Mutating a minibinder against ribosomal RNA large subunit methyltransferase E

The target is ribosomal RNA large subunit methyltransferase E from Moraxellaceae.

Target sequence: MTKYAKIAVVLIEKQQKASMATRITNKKLSKSSRAWIKEHLDDHYVKLAHRDGYRARAAYKLLEINDKLQLIKKGMTVVDLGSAPGSWSQVAGKIVGESGKLIASDILPMDTLENVTFIQGDFRKQEIFDKIMTEVAGKKVNIVLSDMAPNTSGFAAVDQPRMIYLCELAVDFASQVLDEGGSLIVKVFQGEGSDALRKQMQQTFRKVRSIKPAASRARSKEMYWVATM

Starting binder sequence: SESEAAVHLAEMLAVFEARFGNDPAAEELRRQFEEVIEEARRAGEESRAEQSDFFSRAMEVLSQYFAGKGRSELNDFLNELLSD

Backbone model:
């Protein structure tokens, strides 16, 4: 047993002694280990994305959300807003399969994906909204996805209102197209205006849940709300 | 000096064992994780790329264990590791 394995044994023994009076789930890393792991976890997700054929590490955020909540299922109809470069479309498209339908939309171009219908344009415009709904073809929309975020300026006073606006667009779209029992998964930045937005969403949706994926980094204000009709 | 990866991975394993050490299936994880730690120690000082490689190998060991438990448990473990 090496020096480092002996250190690990000592830490385990200390935790076991405390468990007579405390929860084992309170065991924590040192500050330096936490920092080191945060740094290399991002690199790991990049490597995984390349290995697994995903266009971006953001794919693992949706995989984690769906592993926990089991919202996206085979045969469902899903709309992916702000879809480019397409990592969430890859995940959702694979899950819904050929029996389902995934419609992706973005103002930016997106390379073709199998089993994904892509509509380039601004979904706020009636023309684009109508094209999306034509591809839905009268089916019930089960899930709306939005991983939209503004290009960060680094100033919360600028970035936060821009993020709230993108969230409102996604919420507004979802409220128009989701069927009964359908869900919106939307990126949000914790901060000014987010509490008010959540209260507004609770007037439209029956349930709003919060999730922070491990693929989202701890210092990011990023979190995801899952709103169900 | 000594491997940074080995130091940090050993601490990560300690946290894992505090939560899952009573699970018989965790024995194989511990063995594989310790192999990664030992290889890091033998390497000594590492580049950032080498540290990232050791970390990714440790993460694959964790992923294999949690594949049998449900993937949401891996995410919960990682979130708790990084909290506070």

Every effect reported here rests on how a structure prediction model rates the interface, so structures and outcomes alike are computed rather than measured.

What happens when the starting binder, our first template, gets alanine in place of Glu35, proline in place of Arg48 and tyrosine in place of Asn75? Glu35 has no lasting contact with the target, Arg48 forms salt bridges with target Glu39 and Asp43, and Asn75 rests against target Glu64.

Result: The mutant is predicted to be neutral, and the template stays. Tyr75 spreads across target Glu64, Asp67 and Lys68 and hydrogen-bonds to Asp67, while Pro48 gives up the salt bridges. The changes may offset each other.

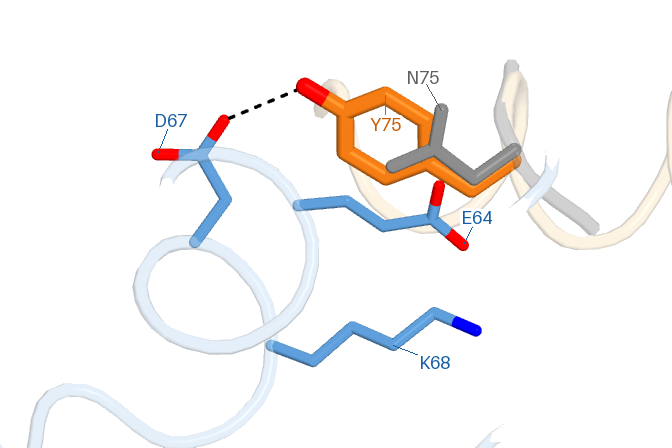
Tyrosine in place of Asn75 beside target Glu64, Asp67 and Lys68, with the old side chain gray, the new one orange and target residues blue. These views use one predicted model apiece and draw its polar contacts as dashes; the text counts only contacts that most of the models share.

What about serine in place of Glu4, histidine in place of Arg48 and glutamate in place of Ser83? Glu4 grazes target Trp36, Arg48 pairs with target Glu39 and Asp43, and Ser83 brushes target Arg34.

Result: Predicted binding is about the same, so the template is kept. His48 hydrogen-bonds to both acidic partners and leans on target His40, which may compensate for the lost salt bridges.

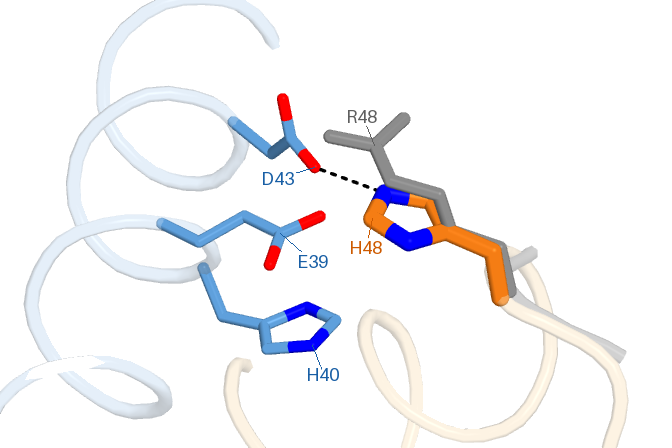
Histidine in place of Arg48, with target Glu39, His40 and Asp43.

How does the binder respond to serine in place of each of Ala5, Ala14 and Ala18? All lie in its first helix, where Ala5 meets target Trp36, Ala18 meets target Lys27, and Ala14 just reaches that lysine.

Result: These mutations are predicted to be neutral together and are left behind. Ser5 still meets the tryptophan, and the other serines make only glancing contacts. Serine is probably small enough to disturb little.

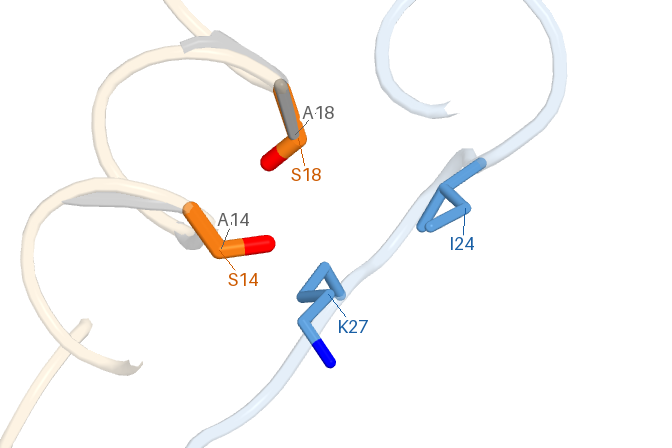
Serine in place of Ala18 and Ala14 near target Ile24 and Lys27, with the old binder laid onto the new pose.

What follows from phenylalanine in place of Glu4, aspartate in place of His8 and threonine in place of Asn75? Glu4 skims target Trp36 and Asn75 touches target Glu64. His8 sits against target Ser32, Ser33 and Trp36, hydrogen-bonding to Ser33.

Result: The mutant is predicted to bind far more weakly and is dropped. It cannot be placed reliably on the target, so contacts offer no explanation. Trading the histidine ring for a short, charged group beside tryptophan is one possible cause.

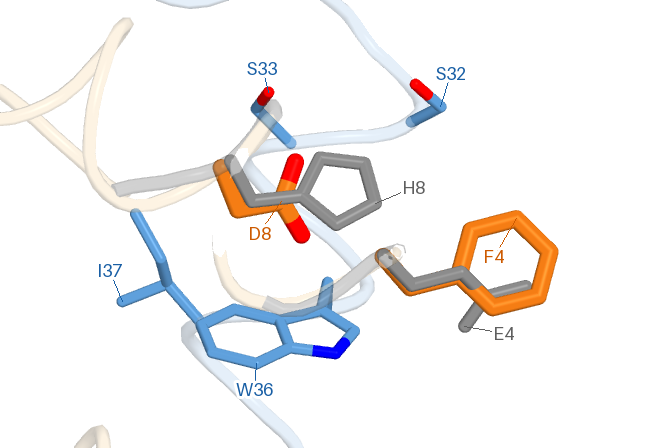
Aspartate in place of His8 and phenylalanine in place of Glu4, laid onto the template's pose near target Ser32, Ser33, Trp36 and Ile37.

What do aspartate in place of Ser56, proline in place of Ser72 and tyrosine in place of Asn75 do? Ser56, in the third helix, hydrogen-bonds to target His44. In the fourth, Ser72 touches target Lys68 and Asn75 touches target Glu64.

Result: The combination is predicted to improve binding and becomes the template. Asp56 keeps the hydrogen bond and adds a salt bridge to target Lys47, Pro72 stays against target Lys68, and Tyr75 repeats its broader contacts. Since that tyrosine also appears in a neutral mutant, the new charge pair is a plausible contributor, though no mutation is tested alone.

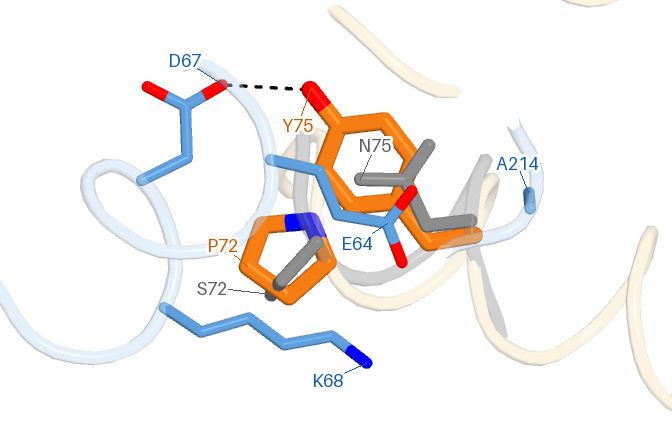
Tyrosine in place of Asn75 and proline in place of Ser72, with target Glu64, Asp67 and Lys68.

What if this template takes tyrosine in place of Leu9, glutamate in place of Met12 and glutamate in place of Asp84? Leu9 lies against target Trp36 and Met12 against target Ile37. Asp84, at the binder's tail, pairs with target Arg34 and hydrogen-bonds through its backbone to target Lys28.

Result: The predicted loss is large, and the template stands. The pose is too uncertain to read new contacts from, but an acid facing hydrophobic isoleucine may be costly, as may a bulkier neighbour for the tryptophan.

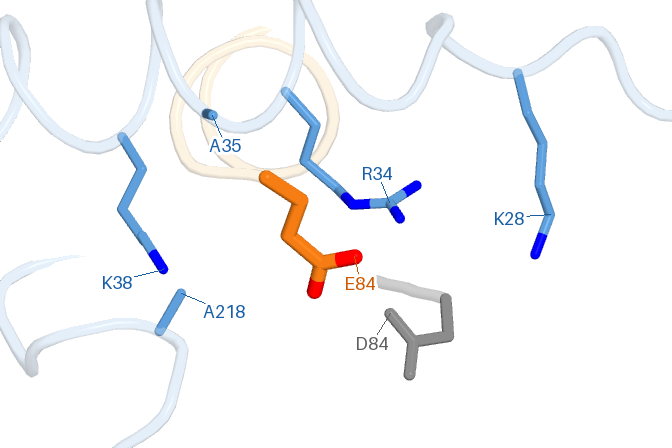
Glutamate in place of Asp84, laid onto the template's pose near target Lys28, Arg34 and Lys38.

How about arginine in place of Ser52, tyrosine in place of Asp56 and glutamate in place of Leu82? Ser52 hydrogen-bonds to target His40, Asp56 engages target His44 and Lys47, and Leu82 lies against target Ile37 and Lys38.

Result: This set is predicted to impair binding and is not kept. Arg52 gains a salt bridge to target Asp43, Tyr56 hydrogen-bonds to target Arg51, and Glu82 meets target Lys38 and Leu41. These contacts may not make up for losing the charge pair with target Lys47.

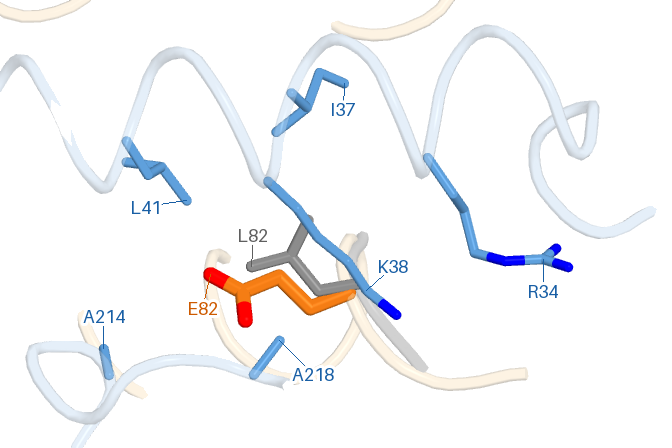
Glutamate in place of Leu82, with target Ile37, Lys38 and Leu41.

What comes of aspartate in place of Ala14, phenylalanine in place of Arg48 and threonine in place of Pro72? Ala14 grazes target Lys27, Arg48 pairs with target Glu39 and Asp43, and Pro72 rests on target Lys68.

Result: Little change in binding is predicted, so the template remains. Asp14 settles against target Lys27, Thr72 keeps proline's contact, and Phe48 covers target Glu39, His40 and Asp43. Its broad ring may stand in for the salt bridges.

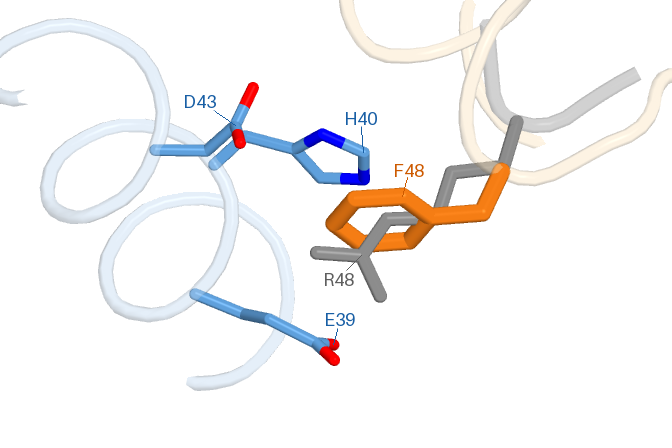
Phenylalanine in place of Arg48, with target Glu39, His40 and Asp43.

What happens with phenylalanine in place of Arg48, valine in place of Asp53 and threonine in place of Leu82? Arg48 holds its salt bridges, Asp53 just reaches target Lys47, and Leu82 contacts target Ile37 and Lys38.

Result: Predicted to bind more tightly, this mutant is the new template. Phe48 covers the same patch as before, Val53 makes no regular contact, and Thr82 keeps only target Lys38. Binder Ser52 regains a hydrogen bond to target Asp43, but it does so in the previous mutant too, so the contacts leave the gain unexplained.

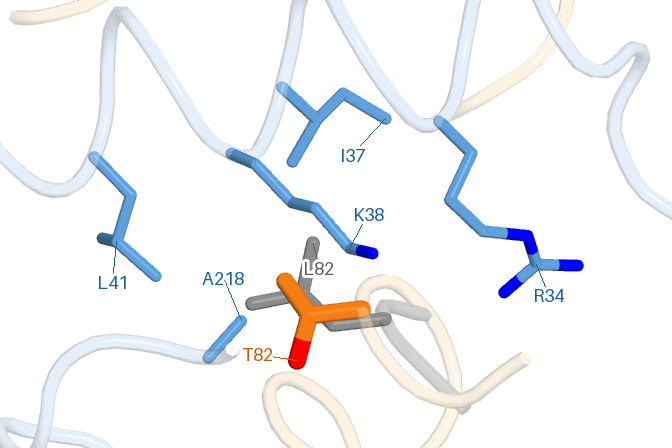
Threonine in place of Leu82, with target Ile37, Lys38 and Leu41.

What is the effect of methionine in place of Phe48, alanine in place of Leu78 and methionine in place of Leu81? Phe48 spans target Glu39, His40 and Asp43. In the fourth helix, Leu78 meets target Ala214, while Leu81 meets target Leu29 and hydrogen-bonds through its backbone to target Arg34.

Result: The mutations are predicted to diminish binding sharply and are discarded. Met48 misses target Asp43, Ala78 hardly reaches target Ala214, and Met81 adds target Ile37 but loses the hydrogen bond. Thinner packing at positions 48 and 78 is a plausible cause.

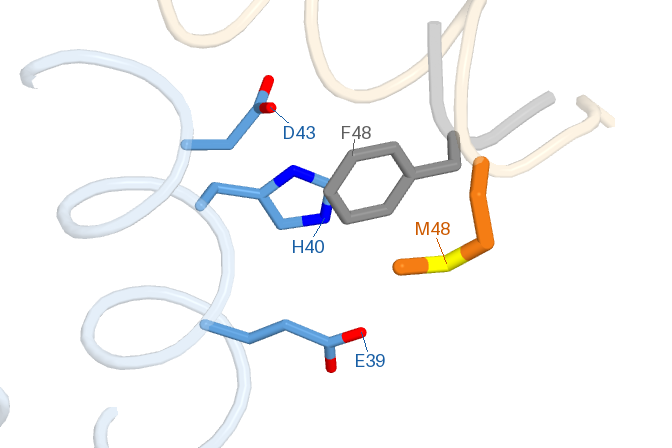
Methionine in place of Phe48, with target Glu39, His40 and Asp43.

How does the template fare with phenylalanine in place of His8, valine in place of Ala14 and serine in place of Phe55? His8 hydrogen-bonds to target Ser33, and Ala14 now touches target Ile24. Phe55 nestles among target Trp36, Ile37, His40, Leu41 and His44.

Result: The mutant is predicted to be deleterious and is set aside. The binder shifts, with Phe8 retaining the packing but not the hydrogen bond, and Val14 still on target Ile24. Ser55 reaches only target Trp36 and His40, and its hydrogen bond to the latter probably cannot replace a well-surrounded ring.

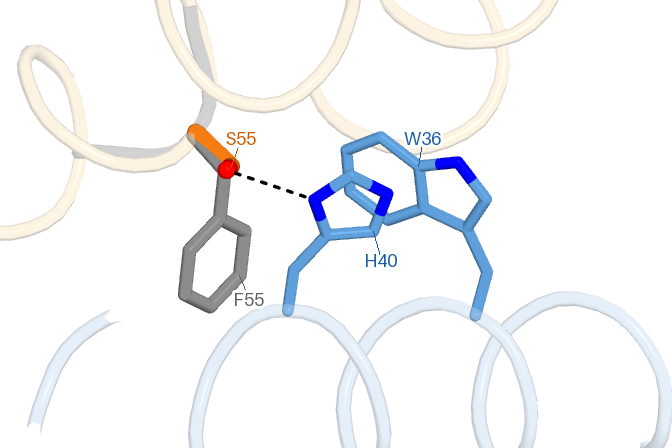
Serine in place of Phe55 near target Trp36 and His40, with the old binder laid onto the new pose.

What about aspartate in place of Ala14, alanine in place of Leu29 and lysine in place of Thr82? Ala14 touches target Ile24, the binder's Leu29 has no consistent target partner, and Thr82 rests on target Lys38.

Result: A predicted gain makes this the template. Asp14 lies against target Lys27, and Ala29 stays out of contact. Lys82 runs along target Lys38 and Leu41 and hydrogen-bonds to the backbone of target Ala214 and Ser216, while its own backbone bonds to Lys38. Lysine's long stem and amino tip seem suited to bridging that helix and loop, though its share is not isolated.

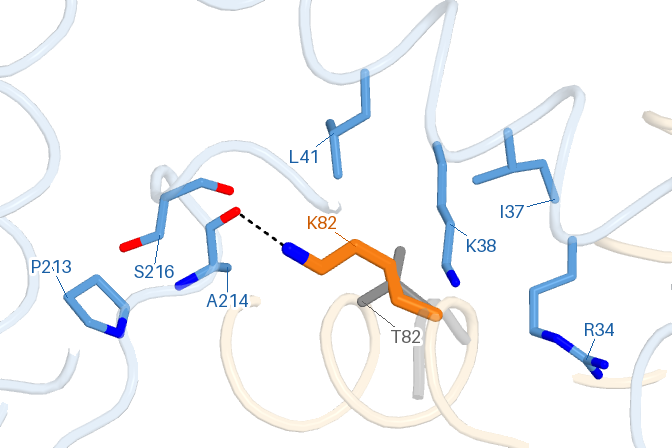
Lysine in place of Thr82, with target Lys38, Leu41, Ala214 and Ser216.

What do leucine in place of Ala18, isoleucine in place of Phe48 and tryptophan in place of Asn79 bring? Ala18 skims target Ile24, Thr25 and Lys27, and Phe48 covers its usual patch. Asn79 touches target Ala214 and hydrogen-bonds to the backbone of target Lys212.

Result: They are predicted to impair binding severely, so the template holds. Leu18 loses touch, Ile48 only brushes target His40, and Trp79 leans on target Lys212 without the hydrogen bond. Reduced coverage at position 48 and the lost loop anchor may both matter.

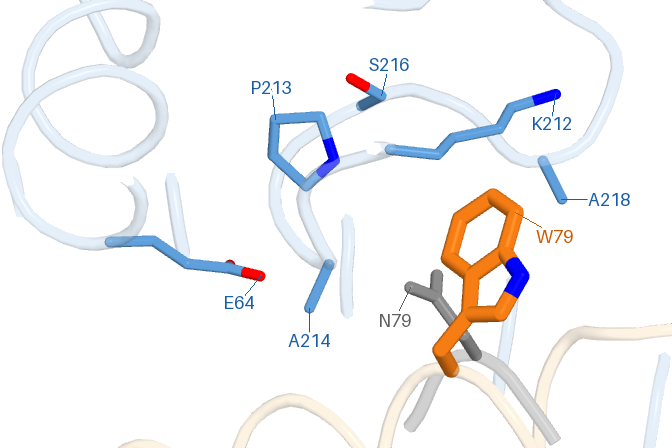
Tryptophan in place of Asn79, with target Lys212, Pro213 and Ala214.

What follows from alanine in place of Glu4, glycine in place of Ala18 and serine in place of Asp56? Glu4 now rests on target Trp36, Ala18 makes its glancing contacts, and Asp56 engages target His44 and Lys47.

Result: The mutant is predicted to bind more weakly and is not carried forward. It docks differently, with Ala4 and Gly18 out of contact and Ser56 grazing target Pro109 and Gln120. Losing the salt bridge could contribute, as could glycine's tendency to loosen a helix.

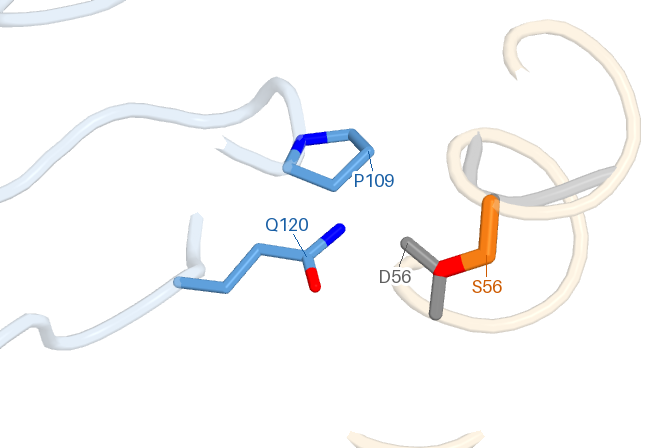
Serine in place of Asp56 near target Pro109 and Gln120, with the old binder laid onto the new pose.

What happens with lysine in place of His8, isoleucine in place of Ala18 and tyrosine in place of Phe55? His8 and Phe55 both lie against the target helix bearing Trp36, while Ala18 brushes the stretch around target Lys27.

Result: This is a predicted loss, and the template is unchanged. The binder adopts another pose, with Lys8 on target Ile107, Tyr55 on target Ile107 and Leu108, and Ile18 out of contact. The original site may not accommodate the added charge or hydroxyl, but the new contacts cannot settle that.

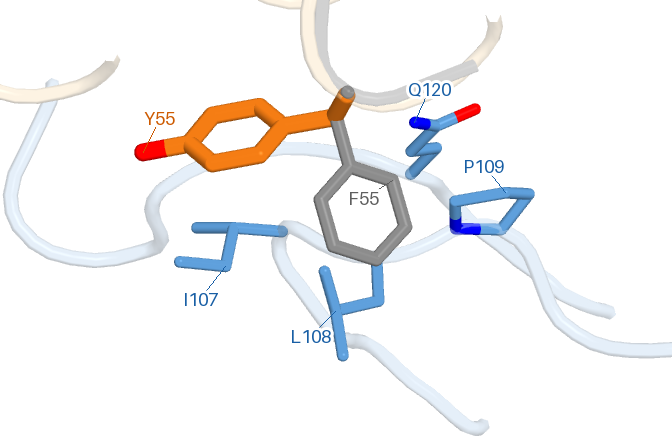
Tyrosine in place of Phe55 near target Ile107 and Leu108, with the old binder laid onto the new pose.

The best design carries Asp14, Ala29, Phe48, Val53, Asp56, Pro72, Tyr75 and Lys82, and is predicted to bind far more tightly than the start.

Final binder sequence: SESEAAVHLAEMLDVFEARFGNDPAAEEARRQFEEVIEEARRAGEESFAEQSVFFDRAMEVLSQYFAGKGRPELYDFLNELKSD

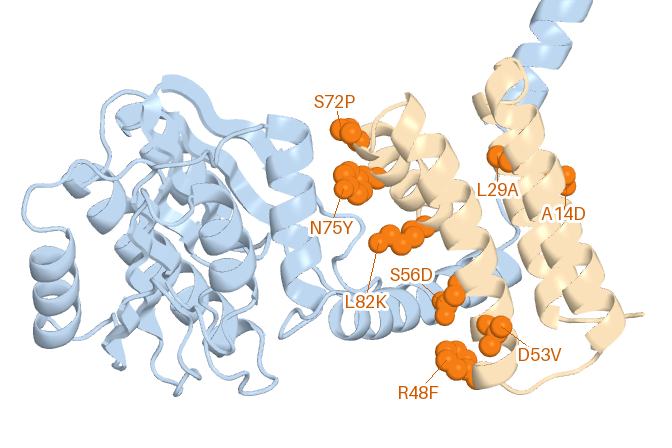
The final complex, with the target pale blue, the binder pale orange and side chains that differ from the start as orange spheres.

The predictions favor a binder that covers the target helix around Trp36, Ile37 and Leu41 with hydrophobic Leu9, Met12, Phe55 and Met59. Around these, binder His8, Glu11, Gln51 and Ser52 supply hydrogen bonds, and an aspartate at position 56 pairs with target Lys47. Position 48 appears to need a side chain reaching both target Glu39 and Asp43, as phenylalanine, arginine and histidine do. On the binder's fourth helix, the favored set is tyrosine at 75 against target Asp67, with leucine at 78, asparagine at 79 and lysine at 82 holding the target loop around Ala214.

The predictions disfavor mutants that put acids at binder positions 8 or 12, shrink Phe55 or Leu78, or give up the polar contacts of Asp56 or Asn79. Because the mutations always come in groups, each of these preferences remains an inference.